Tuning a minibinder against a bacterial DUF4160 domain-containing protein

The target is a bacterial DUF4160 domain-containing protein, or possibly one domain of it: MPKIYEYLGLILFFYSNEHEPIHIHAKYQGKESKAEIHMLSGRIQKIVIKDKGTGLDSKKRKEFEEFVNAYAEDIVNKWVDYFVKKKHISPQIINQKVKNVRIISG

The starting design is a helical minibinder of 70 residues: NDYFEGLREALQKDLISASIAEYLLEKLKEEYKKAKASGDQAGDEEYDREYMRVVKALKDFIAKKEKEES

This is the structural model for those sequences.
């Protein structure tokens, strides 16, 4: 279970055995949500946030969504590095709020 | 070559979708274009050859998937 980022206290990671569309998971204080990155025609089509159980609280869920929207391409690149290129991923620590949130409507 | 072997294995084992392969192709083209425009990789023949190999592998995979629509 490789940790990929730490963002404002959120731990973002991949599960080692996923083969579905790209999923990045976020954990905070024992609560978990995930983001599905949907691809169409070589482009990021949309990002869908789904909760595991009750999921992240609303503040952390919003921070997670903002991060994934801003880092979507980097997340896809890290997924490829891990699952396709078989590279080790060192976690990236981000202690500042992301600035440019793309509007991705589903 | 380790990257190319990993890619070949992923394509052979159906570990990535056509949509992800299309993303990789588009991203690779954009990065190549950017590297040439900025001069970072200008004149690097090994970079050009590696780029061409990966593009071909991805295009072949995408074309194969398009023909498998039953």
């Amino acid at each position: 279970m490789p940790k990929i980022y730490e963002y404002l206290g959120l731990i973002l990671f991949f599960y080692s055995n996923e083969h579905e569309p790209i999923h990045i998971h976020a954990k905070y204080q024992g609560k978990e949500s995930k983001a599905e990155i949907h691809m169409l025609s070589g482009r990021i089509q949309k990002i869908v946030i789904k909760d595991k159980g009750t999921g992240l609280d609303s503040k952390k869920r919003k921070e997670f969504e903002e991060f994934v929207n801003a880092y979507a391409e980097d997340i896809v690149n890290k997924w490829v590095d891990y699952f396709v290129k078989k590279k080790h991923i060192s976690p990236q620590i981000i202690n500042q709020k992301v600035k440019n949130v793309r509007i991705i409507s589903g | 070559n380790d990257y190319f072997e990993g890619l070949r294995e992923a394509l052979q084992k159906d570990l990535i979708s056509a949509s992800i392969a299309e993303y990789l192709l588009e991203k690779l083209k954009e990065e190549y274009k950017k590297a040439k425009a900025s001069g970072d990789q200008a004149g690097d023949e090994e970079y050009d050859r590696e780029y061409m190999r990966v593009v071909k592998a991805l295009k072949d995979f995408i074309a194969k998937k398009e023909k498998e629509e039953s």

The site combines a helical stretch of the target, from E73 to K85, with strand and loop residues around I22 and from M39 to I44. The binder's second helix lies across both parts, meeting target I22, M39, S41, G42, V76 and V80. Its first helix reaches target V84 and K85, and the loop between these helices rests against target W79. Every structure here is predicted, and every verdict on binding is calculated from those structures rather than measured. Each mutant carries one or more swaps in the binder and is compared with the incumbent, the best design so far.

The first mutant swaps I to W at position 20, in the second helix, where the isoleucine rests against target I22. It is a poorer predicted binder, and the starting design stays. The calculation cannot place the mutant reliably, so there are no new contacts to read. A plausible explanation is that the large, rigid indole ring needs more room than this spot offers.

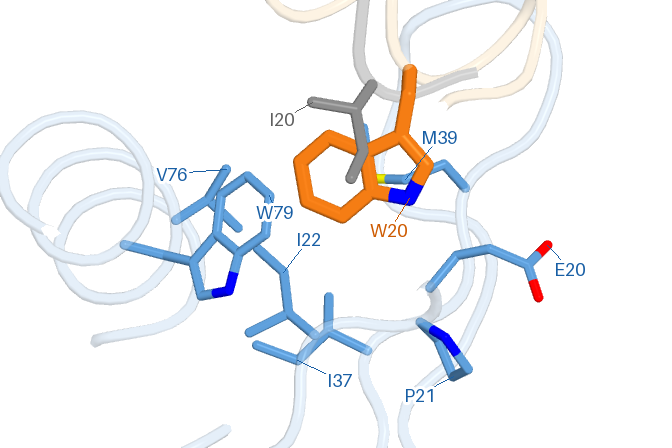
I to W at binder position 20, with the old side chain in gray, the new one in orange, and target residues including E20, I22, M39 and W79 in blue. Throughout, dashed lines are the polar contacts of just the one model drawn; the discussion ignores those that don't recur across predictions.

Two swaps come together in the second helix: E to M at position 22 and Y to W at position 23. The glutamate lies against target S41 and hydrogen bonds to the backbone of G42, while the tyrosine contacts target M39, G42 and V76. The modelled interface improves, and both swaps are carried forward. Methionine gives up the hydrogen bond but touches target S41 and G42. Tryptophan keeps target M39 and V76, extends to I44, E73 and N77, and hydrogen bonds to N77. Its broad ring seems suited to spanning strand and helix, although this mutant cannot separate the two swaps.

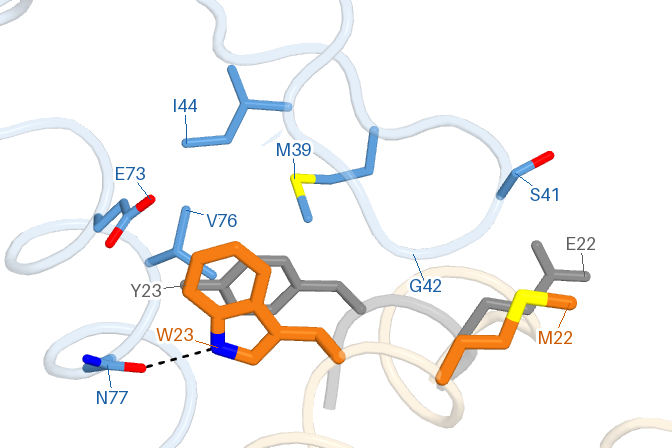
E to M at position 22 and Y to W at position 23, with target M39, S41, G42, I44, E73, V76 and N77.

In the binder's loop, the next swap is I to E at position 16. In the incumbent, this isoleucine only grazes target E20 and V84. The calculation disfavors the mutant and finds no dependable bound arrangement. A negative charge near target E20 may be repelled, and a carboxylate is costly to shield from water, so even a light contact could be sensitive to chemistry.

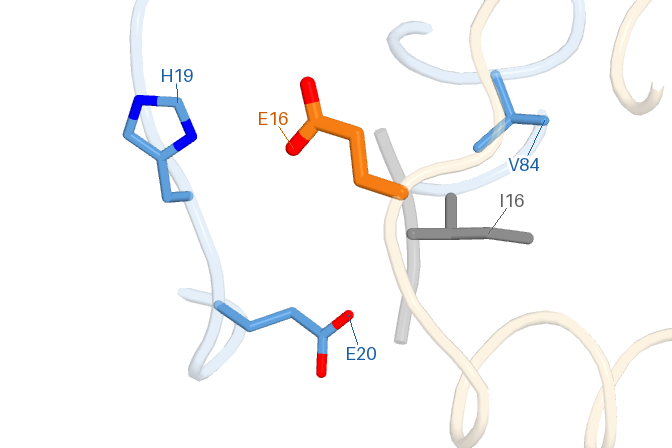
I to E at position 16, beside target H19, E20 and V84.

Swapping W to Y at position 23 restores the original residue while keeping binder M22. The outgoing tryptophan touches target M39, I44, E73, V76 and N77. The modelled interface deteriorates, so tryptophan stays. Tyrosine still hydrogen bonds to target N77 and contacts M39, G42, V76 and V80, but it misses I44 and E73, and binder M22 loses its contact with target G42. This comparison isolates a benefit of tryptophan, probably its wider reach, since either residue supplies the hydrogen bond.

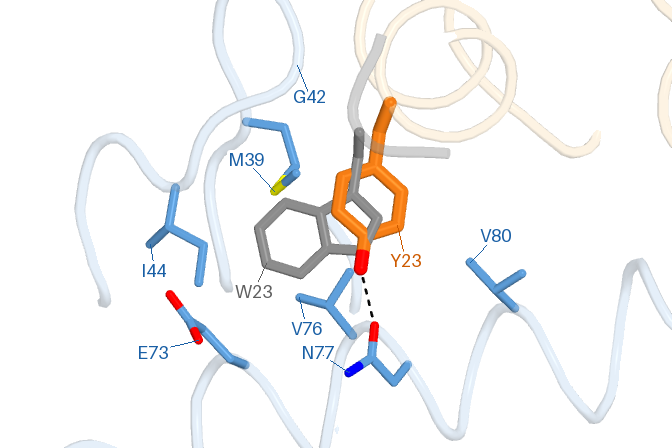
W to Y at position 23, among target M39, G42, I44, E73, V76, N77 and V80.

Next comes S to L at position 19, early in the second helix. The serine nestles against target M39 and L40 and hydrogen bonds to the backbone of S41. This mutant is a far poorer predicted binder, with no trustworthy placement on the target. Leucine has no hydroxyl to offer the target backbone, and its bulk probably prevents the close approach that serine allows.

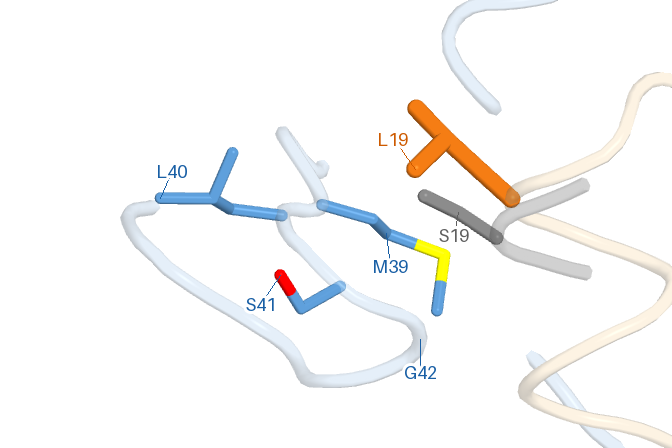
S to L at position 19, facing target M39, L40, S41 and G42.

Another mutant swaps S to V at position 19, putting a smaller hydrophobic residue where serine meets target M39, L40 and the S41 backbone. It is also disfavored by the calculation, though less heavily than leucine, and its binding geometry is uncertain. Valine likewise lacks the hydroxyl, and its branch near the backbone suits helices poorly. Together the two results suggest that both small size and hydrogen bonding matter here.

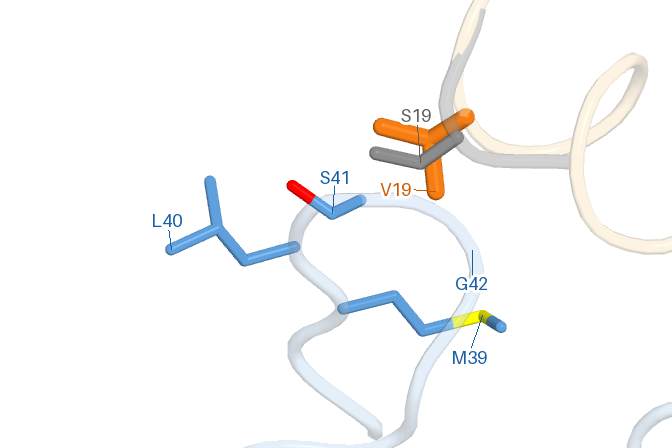
S to V at position 19, alongside target M39 through G42.

The swap of W to R at position 23 puts a long, positive side chain in place of the ring that covers target M39, I44 and V76 and reaches E73 and N77. The result is a poorer predicted binder, for which no convincing complex emerges. Arginine could in principle pair with target E73, but a flexible, charged chain is probably a weak substitute for a flat ring over this partly hydrophobic surface.

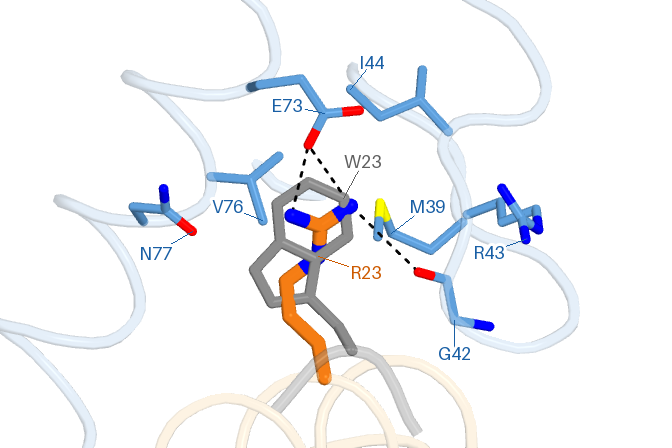
W to R at position 23, with target residues including M39, R43, I44, E73 and N77.

The following mutant combines S to M at position 19 with K to R at position 27, both in the second helix. The serine engages target M39, L40 and S41, whereas the lysine just brushes target E73 and N77. The calculation disfavors the pair and leaves its position on the target unresolved. Losing the small hydroxyl side chain would fit the other results at position 19, but a contribution from the arginine cannot be excluded.

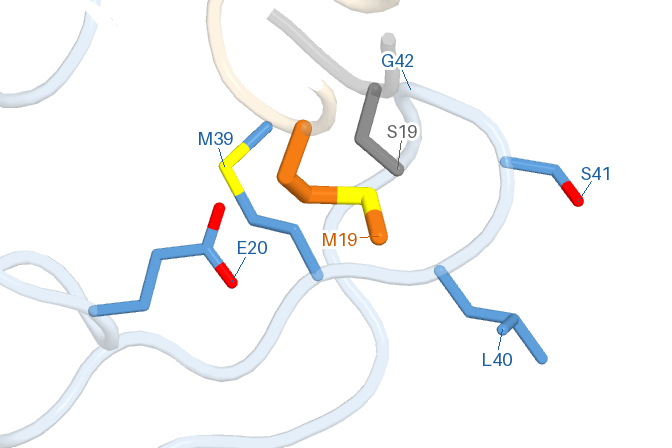
S to M at position 19, one swap of the pair, near target E20, M39, L40, S41 and G42.

Now I to V at position 20 is paired with K to H at position 27. In the incumbent, the isoleucine contacts target E20 and M39, and the lysine skims target E73 and N77. The modelled interface is about as good as before, and neither swap is kept. Valine retains target E20 but loses M39, while histidine makes only glancing contact with target N77. The lost contacts may matter little, unless the two swaps offset each other.

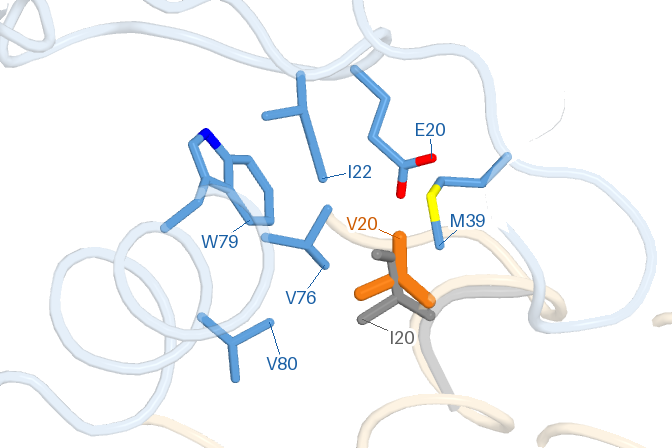
I to V at position 20, one swap of the pair, with target E20, I22, M39, V76, W79 and V80.

In the first helix, the swap is G to N at position 6, where glycine has only a faint contact with target V84. This mutant is a better predicted binder and becomes the incumbent. Asparagine hydrogen bonds to the backbone of target K85 and leans against K86. The likely gain is a polar attachment from a position that had no side chain, and replacing flexible glycine may also steady the helix.

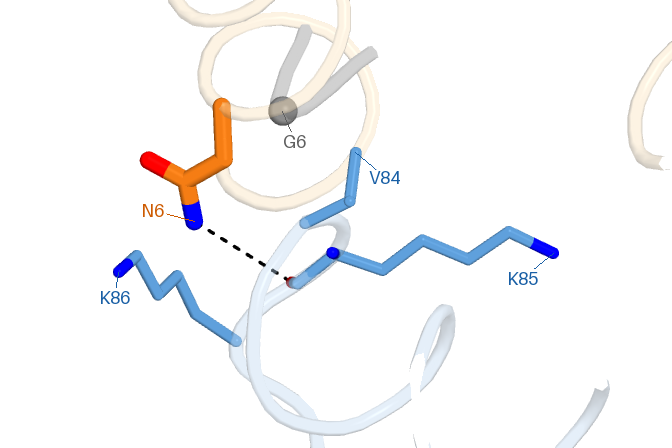
G to N at position 6, next to target V84, K85 and K86.

On this new background, I to V at position 20 is made alone. Here the isoleucine touches target E20, M39 and W79. Predicted binding is essentially unchanged, and isoleucine remains. Valine keeps only the contact with target E20, which suggests that isoleucine's extra carbon contributes little despite its additional neighbors.

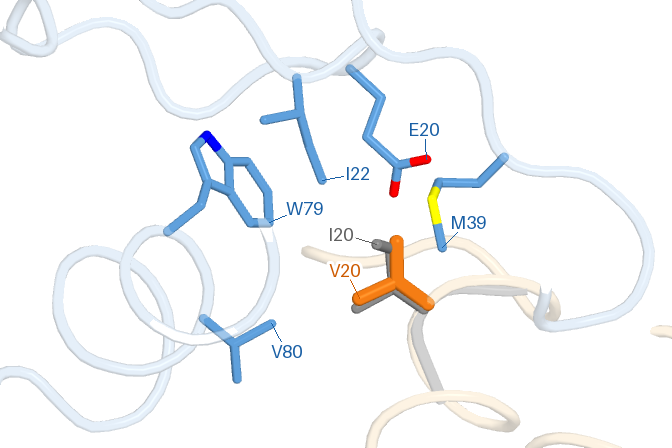
I to V at position 20, surrounded by target E20, I22, M39, W79 and V80.

With W to F at position 23, one aromatic residue replaces another. The tryptophan spans target M39, I44, E73 and V76 and hydrogen bonds to N77. The modelled interface deteriorates. Phenylalanine contacts target M39, G42, E73, V76 and N77, but it neither reaches I44 nor forms the hydrogen bond. Tyrosine also misses target I44, so the reach of the larger ring is the simplest explanation that covers both.

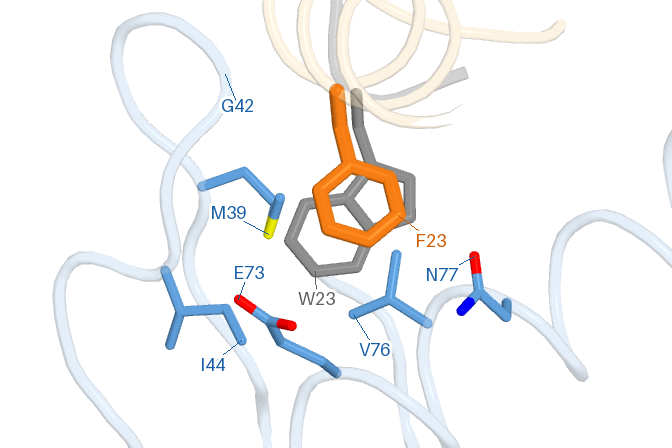
W to F at position 23, against target M39, G42, I44, E73, V76 and N77.

Back in the first helix, a mutant swaps L to I at position 7, where leucine now scarcely reaches target V84. The calculation strongly favors it, and it takes over as the incumbent. Isoleucine settles against both target V84 and K85. The two side chains have the same atoms but branch at different points, so the gain probably comes from shape, with isoleucine fitting better against the valine and the nonpolar part of the lysine.

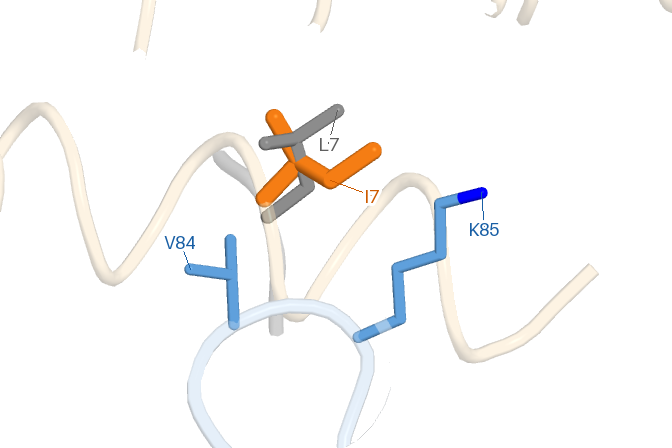
L to I at position 7, beside target V84 and K85.

The next pair is Y to P at position 3 and I to V at position 20. The tyrosine, near the start of the first helix, lies against target K85, and the isoleucine meets target E20 and M39. The modelled interface deteriorates sharply. Proline makes no lasting contact, and binder N6 loses its hydrogen bond and its packing with target K85 and K86. Valine keeps both of isoleucine's partners. Binder W23 gains a contact with target G42, and binder K27 a salt bridge with target E73, without making up the loss. Given valine's earlier neutrality, proline is the likelier cause.

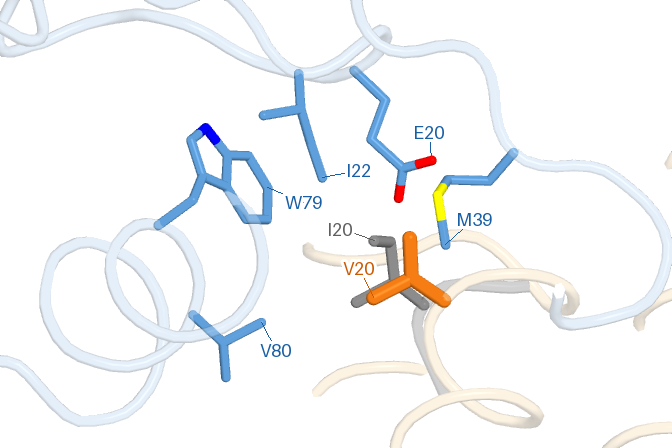
I to V at position 20, one swap of the pair, near target E20, I22, M39, W79 and V80.

The same incumbent then receives only I to V at position 20, again replacing the side chain that contacts target E20 and M39. The calculation has no real preference, so the incumbent stands. Valine touches just target E20, and binder S19 loses a hydrogen bond to the backbone of target G42. These losses appear tolerable, though the contacts alone do not say why.

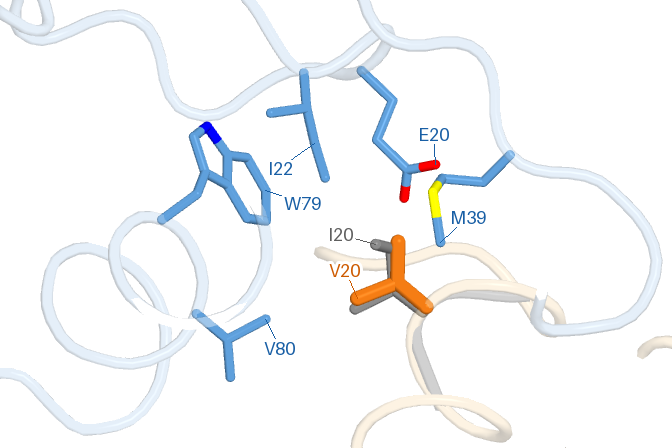
I to V at position 20, shown with target E20, I22, M39, W79 and V80.

Further along the second helix comes L to V at position 24, where leucine sits against target V80. The mutant is neither a better nor a poorer predicted binder to any clear degree, and leucine is retained. Valine still reaches target V80, so this hydrophobic contact seems to accept either size.

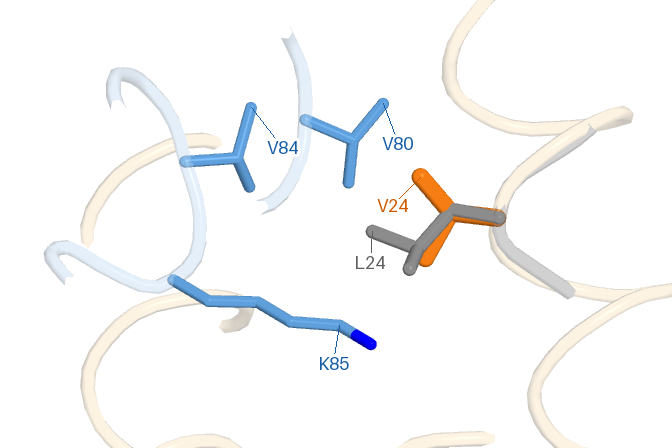
L to V at position 24, with target V80, V84 and K85.

A single swap of Y to P at position 3 replaces the ring that rests on target K85. This is a much poorer predicted binder, showing that proline is enough to cause a large loss without the valine at position 20. Once more proline has no stable partner, and binder N6 lets go of target K85 and K86, hydrogen bond included. Proline removes the aromatic surface and constrains the backbone, and either effect could shift the start of the helix away from the target.

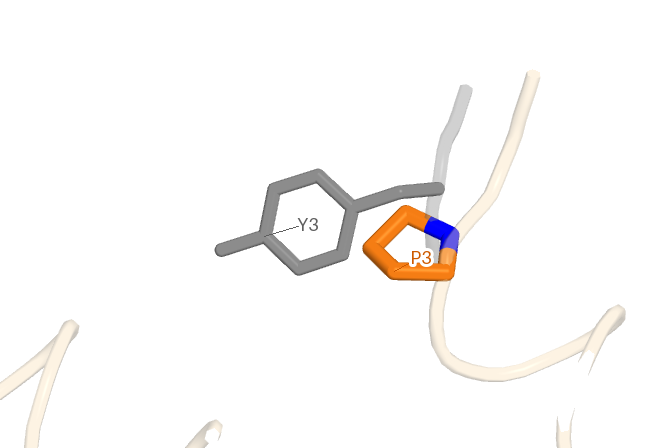
Y to P at position 3, with the old binder overlaid on the new pose and no target residue near enough to draw.

Another mutant joins Q to R at position 12, in the first helix, with D to E at position 60, in the third. Neither original residue has a consistent contact with the target. The modelled interface holds about level, and the swaps are not adopted. The new side chains do not engage the target either, which probably explains the indifference.

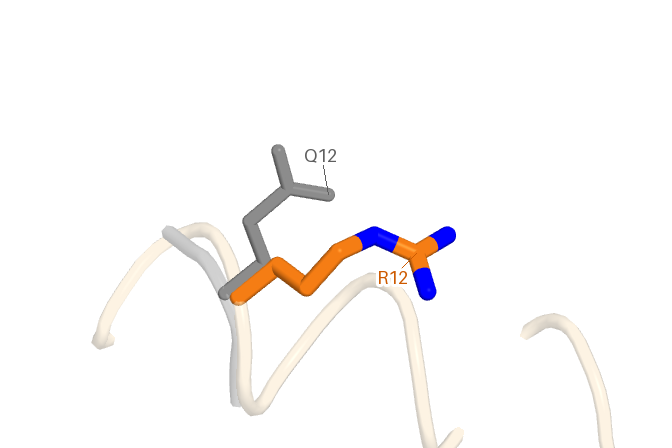
Q to R at position 12, with no target residue close enough to appear.

The best design overall is the incumbent established by the swap at position 7. It carries G to N at position 6, L to I at position 7, E to M at position 22 and Y to W at position 23. It is a far better predicted binder than the start, and its interface is modelled with confidence.

Its sequence is: NDYFENIREALQKDLISASIAMWLLEKLKEEYKKAKASGDQAGDEEYDREYMRVVKALKDFIAKKEKEES

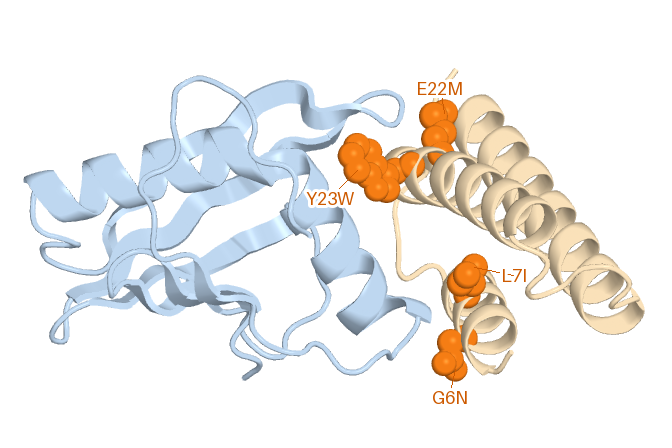
The whole final complex, with the target in pale blue, the binder in pale orange and the side chains that differ from the start as orange spheres.

For this target, the predictions favor a binder that holds two patches. On the second helix, they prefer tryptophan at position 23, bridging target M39 and I44 to E73, V76 and N77, and a small hydrogen-bonding serine at position 19, close to the backbone of target S41 and G42. On the first helix, they favor tyrosine at position 3, asparagine at position 6 and isoleucine at position 7, which together give target V84, K85 and K86 nonpolar packing and a backbone hydrogen bond.

Binder positions 20 and 24 accept valine about as readily as their original aliphatic residues. Binder M22 is compatible with the interface, but its own benefit is never isolated. The final model also shows binder S17 hydrogen bonding to target E20 and binder E31 forming a salt bridge with target K85, neither tested by a swap. The calculations argue against proline at position 3, glutamate at position 16, larger hydrophobic residues at position 19, tryptophan at position 20, and smaller rings or arginine at position 23.